# Side-chain substitutions in a minibinder against a Jatropha curcas NAC transcription factor

The starting design was a 94-residue minibinder modelled against a NAC transcription factor from Jatropha curcas. All structures and effects were computed, and none was measured by experiment.

Target sequence: MAGEVGYRFCPNDEELVNHFLKLKMLGHDDQVSRIPEIDVLTVEPWDIPSMMPNNSNDGVWYFFCRRNHNGQRLHRTTNVGFWKTIGKTLKIKDIATKQILVFYQNGANGRVRTNWIMHEYNPTFDFPVQSDYVLCKLRQMPEDNNL

Starting binder sequence: DLLDEYEFYLATLTPGPEIDDSFAVYNKKTKKVSILDDDGKILEYDKSEVKKGIIEDDKGNKFRVKLQKFDEDESKTALEEISSPEYKEYFGLN

Here is the predicted structure of the unmutated complex.
Amino acid sequence: MAGEVGYRFCPNDEELVNHFLKLKMLGHDDQVSRIPEIDVLTVEPWDIPSMMPNNSNDGVWYFFCRRNHNGQRLHRTTNVGFWKTIGKTLKIKDIATKQILVFYQNGANGRVRTNWIMHEYNPTFDFPVQSDYVLCKLRQMPEDNNL
Amino acid sequence: DLLDEYEFYLATLTPGPEIDDSFAVYNKKTKKVSILDDDGKILEYDKSEVKKGIIEDDKGNKFRVKLQKFDEDESKTALEEISSPEYKEYFGLN
Repeated sequence: MAGEVGYRFCPNDEELVNHFLKLKMLGHDDQVSRIPEIDVLTVEPWDIPSMMPNNSNDGVWYFFCRRNHNGQRLHRTTNVGFWKTIGKTLKIKDIATKQILVFYQNGANGRVRTNWIMHEYNPTFDFPVQSDYVLCKLRQMPEDNNL
Repeated sequence: DLLDEYEFYLATLTPGPEIDDSFAVYNKKTKKVSILDDDGKILEYDKSEVKKGIIEDDKGNKFRVKLQKFDEDESKTALEEISSPEYKEYFGLN
């Protein structure tokens, strides 16, 4: 059984890509079933937690998302806002890239940056794949001023 | 080792995102906070100024500032960015 009682699910970047994302793209859904697939198109970040089959530990949620092969980033724009990268793209060895995205909400006086953060893992595997997926780690930052 | 010297934060400036894609770097030794924008511009403040919650840019615009600390994974990404050729001389990371 993949689920272990009392363990926190905290895979590192390499585990996320080399195990979970790779197996998903090879069509081995049953081996990575603890990470659900959701369609983030038009889904607001604050709605994603309620779509998860399990409560996350410490406000972190993992999911797979299909991406369109036509180059459109449809999952980056929602009804009320959009995700935008912050910082540079990080390489995870030779098997993936990682981007940090922050959610901006449209407002009356322009865009408002929120405390929703997504880590997006894009595979760079060079093998035939069943479907083109990205792996997402969603986190809501605490509101306190830590400085 | 470098994560012992720096803390990284998401920087939210109100009104609106005049500094897009910004994060803040706190140097624990100097007590300086650097807010980076997407054009490579760096605005530096004393910790005490930031703790007051209002900062002023180089054009005289005032902003309410909120810093939210990055977790370890986000901090590693931010550290890699300030170690890039664009920023490493400013932060003394040669």

The binder's second helix lay across the target's strands, with Glu74 against target His119 and Arg139. Binder Leu10 and Phe70 met a largely hydrophobic patch around target Met141, while Asp20 and Asp21 paired with target Lys84. Binder Tyr9, Tyr26 and Leu67 helped cradle the target's terminal Leu147. Every substitution below was made in the binder.

## 1. K66R+T77Q

Strand residue Lys66 formed a salt bridge with target Glu143, and Thr77, in the second helix, touched target Ile100. Set against the starting design, the mutant showed superior predicted binding and was carried forward. Arg66 kept no stable contact, but Gln77 reached target Leu90 as well as Ile100 and hydrogen-bonded to the Lys88 backbone. Glutamine's longer reach may explain the gain, although neither substitution was tested alone.

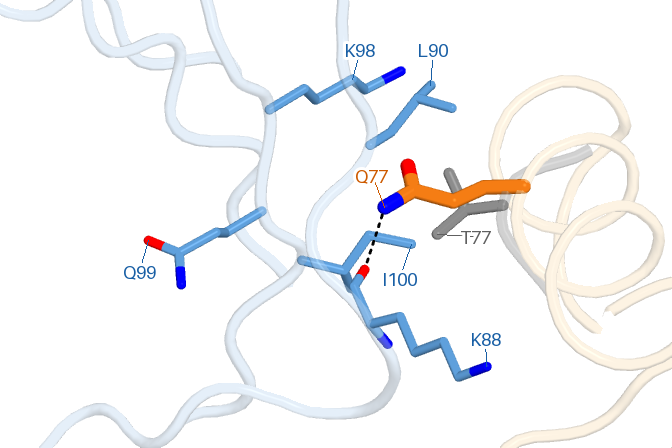
T77Q near target Lys88, Leu90 and Ile100, with the old side chain gray, the new one orange and target residues blue. The close-ups each come from a single predicted structure, whose polar contacts are dashed; the discussion ignores those that don't recur across predictions.

## 2. I19V+S22Y+F70L

Loop residue Ile19 lay against target Lys84, Tyr104 and Arg111, strand residue Ser22 grazed target Arg113, and loop residue Phe70 touched target Ile117. For predicted binding, the combination was beneficial, and it became the best design so far. Val19 retained only Lys84, Tyr22 had no persistent partner, and Leu70 brushed target Arg139 and Met141. These sparser contacts did not explain the gain. A resettling of the interface may have, since binder Thr12 and Gln68 now hydrogen-bonded to target Arg113.

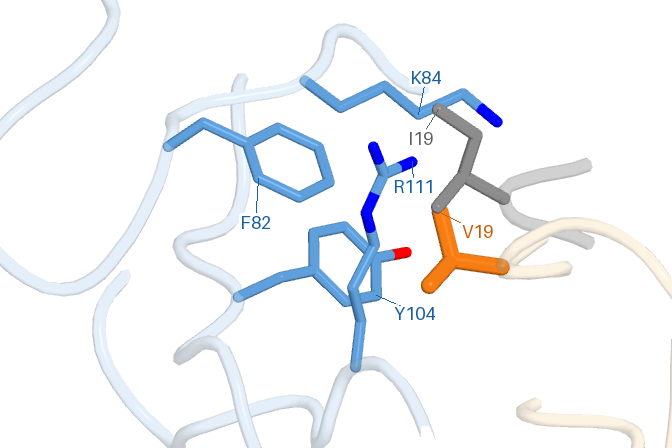
I19V with target Lys84, Tyr104 and Arg111.

## 3. Q68E+Q77E

Gln68, on the sixth strand, hydrogen-bonded to target Arg113 and Asn115, and Gln77 to the backbone of target Lys88 and Lys98. Applied to this binder, the pair was predicted to be severely detrimental to binding and was discarded. No reliable bound arrangement emerged. Glutamate cannot donate hydrogen bonds to backbone carbonyls as glutamine can, and its charge may have been costly beside hydrophobic residues. Either position could have been responsible.

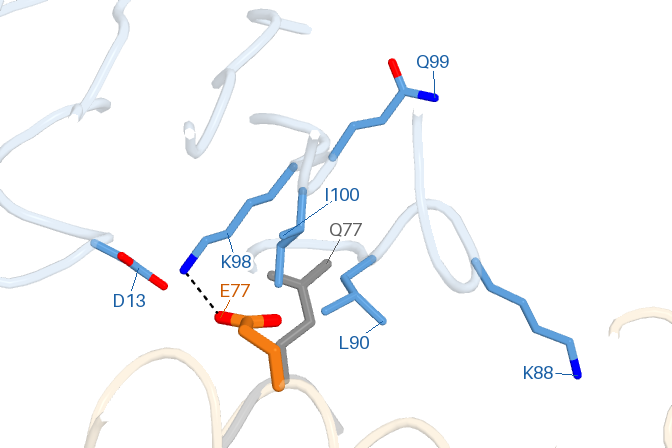
Q77E with target Lys88, Leu90, Lys98 and Ile100.

## 4. Y9N+E74M

Tyr9, on the first strand, rested against target Leu147, while helical Glu74 hydrogen-bonded to target His119 and paired with Arg139. Compared with the best design so far, the mutant's predicted binding was far inferior, and it was dropped. Asn9 made no lasting contact, and binder Tyr26 and Leu67 also let go of Leu147. Met74 touched target Ile100, Ile117 and Met141 but lost the polar links. Both the disrupted cradle and the missing carboxylate were plausible causes.

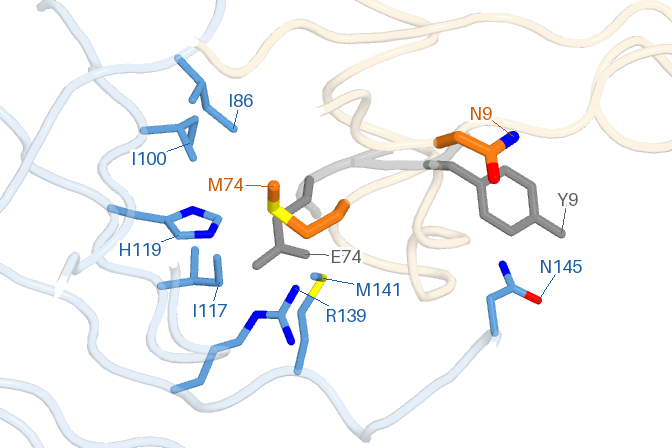
Y9N+E74M with target Ile117, His119, Arg139 and Met141.

## 5. L70R

Leu70 made only glancing contact with target Arg139 and Met141. For modelled binding, L70R was very harmful and was rejected. The binder could no longer be placed with confidence. This site had accommodated phenylalanine and leucine, so a positive charge beside Arg139 and a hydrophobic patch was the likely problem.

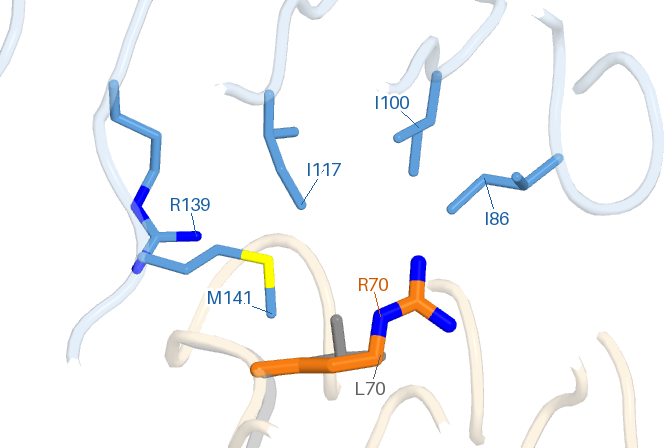
L70R with target Ile100, Ile117, Arg139 and Met141.

## 6. L10H+D73L+E86Q

Strand residue Leu10 nestled against target Ile86, Arg113 and Met141. Helical Asp73 and loop residue Glu86 formed salt bridges with target Lys137 and Lys88, respectively. Together, the substitutions were predicted to be strongly detrimental to binding and were not kept. The complex had no dependable geometry. Adding polarity to a hydrophobic contact and removing acids from a basic surface could each have contributed.

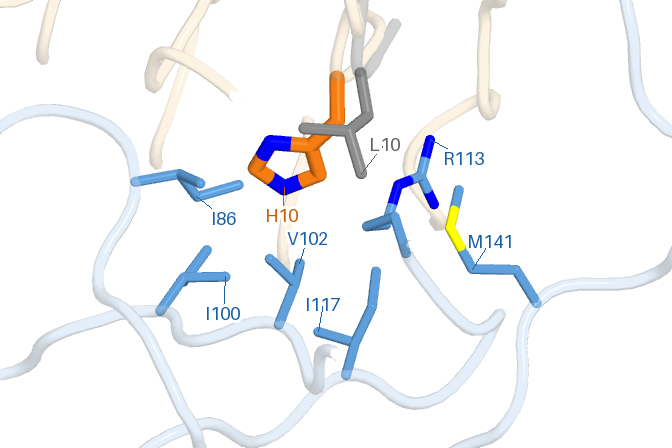
L10H overlaid on the earlier design's pose, with target Ile86, Arg113 and Met141.

## 7. P17K

Pro17 sat in a loop without a consistent target partner. Against the best design so far, the mutant's predicted binding was superior, and P17K was retained. Lys17 only skimmed target Asn109, Gly110 and Arg111. However, binder Val19 gained a backbone hydrogen bond to target Arg111, and Asp20 a salt bridge with target Lys84. Removing proline's rigid ring probably let the loop fit more closely.

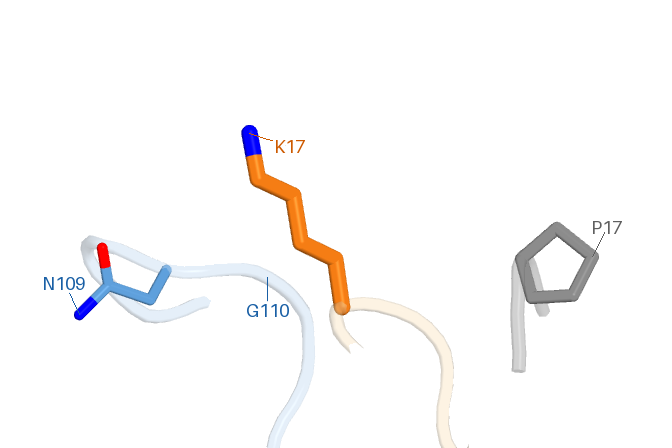
P17K beside target Asn109 and Gly110, with the old binder overlaid on the new pose.

## 8. Y26L+Q68N+K76E

Strand residue Tyr26 touched target Leu147, and helical Lys76 had no regular partner. Gln68 lay against target Met141 and hydrogen-bonded to Arg113, Asn115 and the Pro142 backbone. For predicted binding, the combination was inconsequential and was not adopted. Asn68 kept Arg113 and turned to target Asn145 and Asn146. Leu26 scarcely reached Leu147, but new contacts there from binder Val50 and the Leu67 backbone may have compensated.

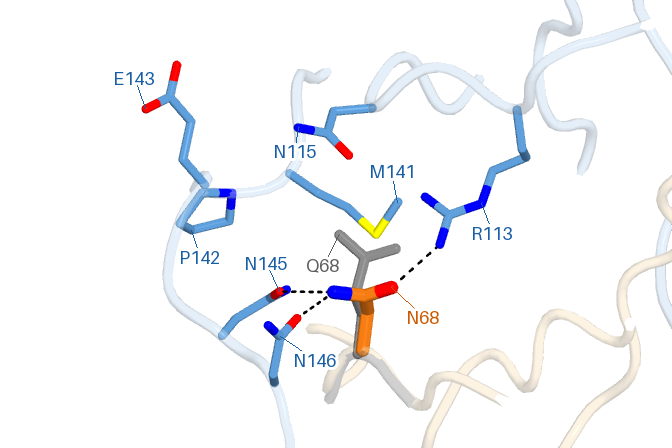
Q68N with target Arg113, Met141, Asn145 and Asn146.

## 9. Q68N+E81Q

The same shortening of Gln68 was paired with a change at helical Glu81, which touched target Gly87 and Lys88 and hydrogen-bonded to the latter's backbone. The pair was predicted to be neutral for binding and was set aside. Asn68 held only target Arg113. Gln81 preserved the backbone bond, suggesting that this position did not need a charge.

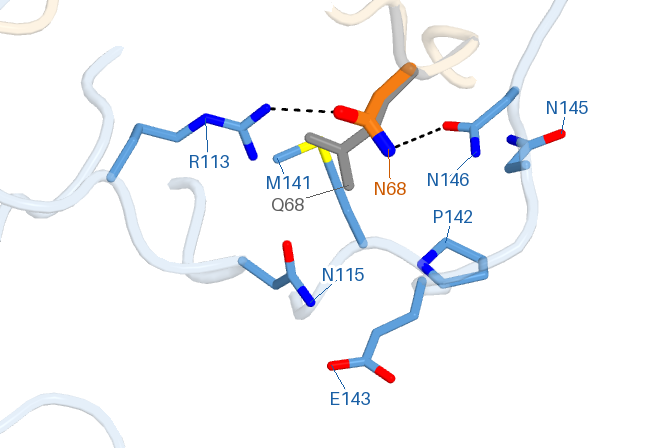
Q68N with target Arg113, Asn115 and Pro142.

## 10. Q68N+K76E+E80A

Alongside the changes at Gln68 and the unengaged Lys76, alanine replaced helical Glu80, which leaned on target Leu90. The mutant's predicted binding was essentially indistinguishable from that of the best design so far, which stood. Asn68 bonded to target Arg113, Asn145 and Asn146, while Ala80 hardly reached Leu90. That contact apparently contributed little.

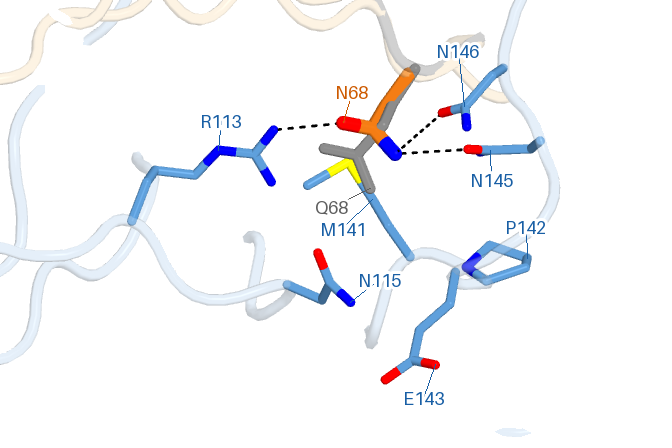
Q68N with target Arg113, Asn145 and Asn146.

## 11. L67V+Q68N+D71E

Leu67, next to Gln68 on the sixth strand, touched target Leu147, and loop residue Asp71 paired with target Arg139. For computed binding, the combination was very harmful and was discarded. Yet Val67 still met Leu147, Asn68 still bonded to target Arg113, and Glu71 paired with both Arg139 and target Lys137. Elsewhere, binder Asp21 lost its salt bridge to Arg113, and Gln77 its bond to target Lys98. Since Q68N had been tolerated, L67V or D71E probably disturbed the fit.

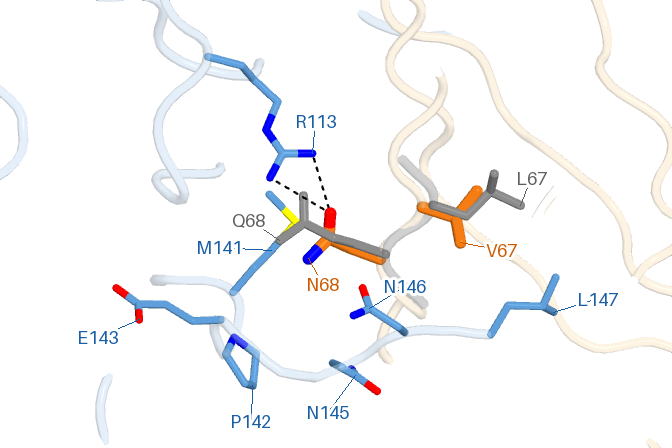
L67V+Q68N with target Arg113, Met141 and Leu147.

## 12. Q68N+K76E

This mutant altered only Gln68, with its hydrogen bonds around target Arg113, and the unengaged Lys76. The pair was predicted to be neutral for binding and was not retained. Asn68 kept target Arg113 and Met141. Glu76 found no partner, which probably explained why reversing the charge mattered so little.

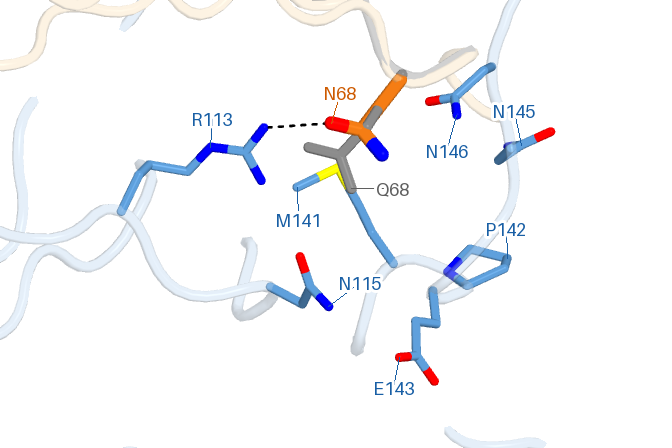
Q68N with target Arg113, Asn115 and Met141.

## 13. Q68N

Gln68, which linked target Arg113, Asn115, Met141 and Pro142, was changed alone. Predicted binding was about the same as for the best design so far, and glutamine stayed. Asn68 hydrogen-bonded to target Arg113 and Asn145. The Arg113 bond survived in every Asn68 mutant, suggesting that either amide could serve while the other partners were dispensable.

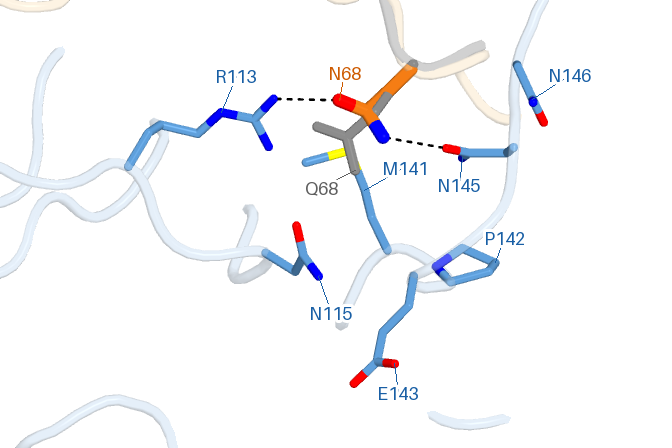
Q68N with target Arg113, Pro142 and Asn145.

## 14. R66L+D73E+E80L

Arg66 lay near the like-charged target Arg113, and Glu80 touched target Leu90. Asp73 paired with target Lys137 while sitting close to target Asp13. For predicted binding, the combination was highly harmful and was rejected. Leu66 met target Asn146 and Leu80 kept Leu90, but Glu73 lost the salt bridge and remained near Asp13. Binder Val19 and Gln77 also lost their bonds to target Arg111 and Lys98. Uncompensated repulsion at position 73 was a plausible cause, though it was not isolated.

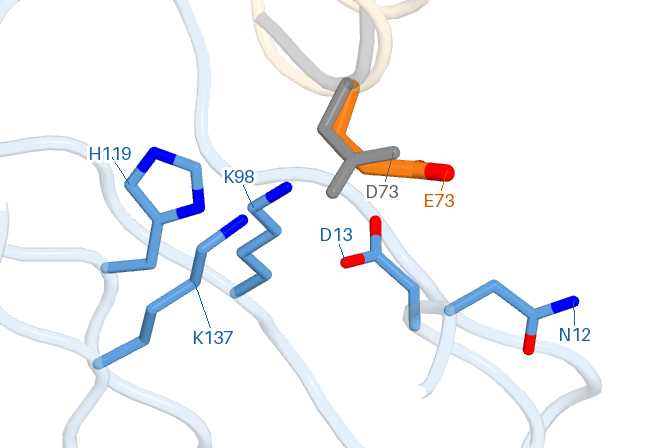
D73E with target Asp13 and Lys137.

## 15. D21Y

Asp21, on the second strand, lay against target Ile86 and Val102, hydrogen-bonded to Tyr104 and formed a salt bridge with Arg113. D21Y was predicted to be severely detrimental to binding and was dropped. Tyr21 touched the same residues and hydrogen-bonded to Arg113, but the salt bridge and Tyr104 bonds disappeared. Binder Val19 and Asp20 also lost their polar links to target Arg111. The bulky, uncharged ring probably displaced the whole segment.

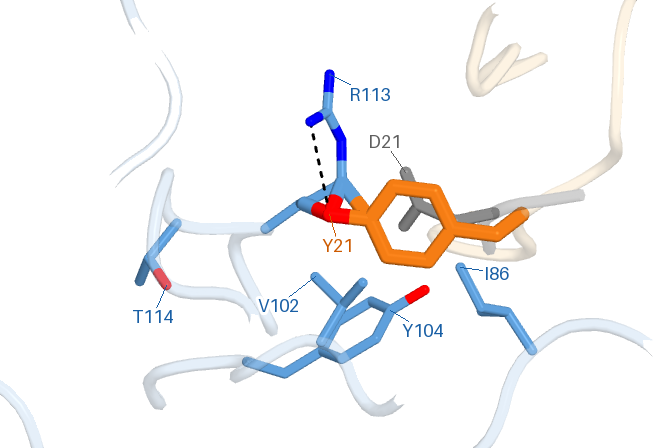
D21Y with target Ile86, Val102, Tyr104 and Arg113.

## What the predictions favor

The best design overall was mutant 7, carrying P17K+I19V+S22Y+K66R+F70L+T77Q. Its interface was confidently modelled, and its predicted binding far exceeded that of the starting design.

Final binder sequence: DLLDEYEFYLATLTPGKEVDDYFAVYNKKTKKVSILDDDGKILEYDKSEVKKGIIEDDKGNKFRVRLQKLDEDESKQALEEISSPEYKEYFGLN

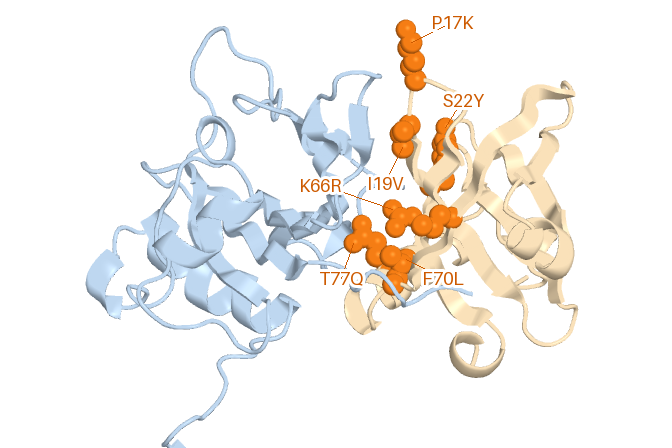
The final complex, with the target pale blue, the binder pale orange and side chains that differ from the start as orange spheres.

The predictions favored acids facing the target's basic residues: binder Asp20 at Lys84 and Arg111, Asp21 at Arg113, Asp71 and Glu74 at Arg139, and Asp73 at Lys137. They also favored hydrophobic residues at binder positions 10 and 70 near target Met141, and Tyr9 and Leu67 around target Leu147. Neutral amides suited binder positions 68 and 77, and lysine was preferred to proline at 17. Binder positions 26, 76, 80 and 81 tolerated some change.

The clearest things to avoid were arginine at binder position 70 and tyrosine at 21. Evidence from combined substitutions also argued, less directly, against charging the amides at 68 and 77, making 9 or 10 more polar, and neutralizing or lengthening the acids at 71 to 74.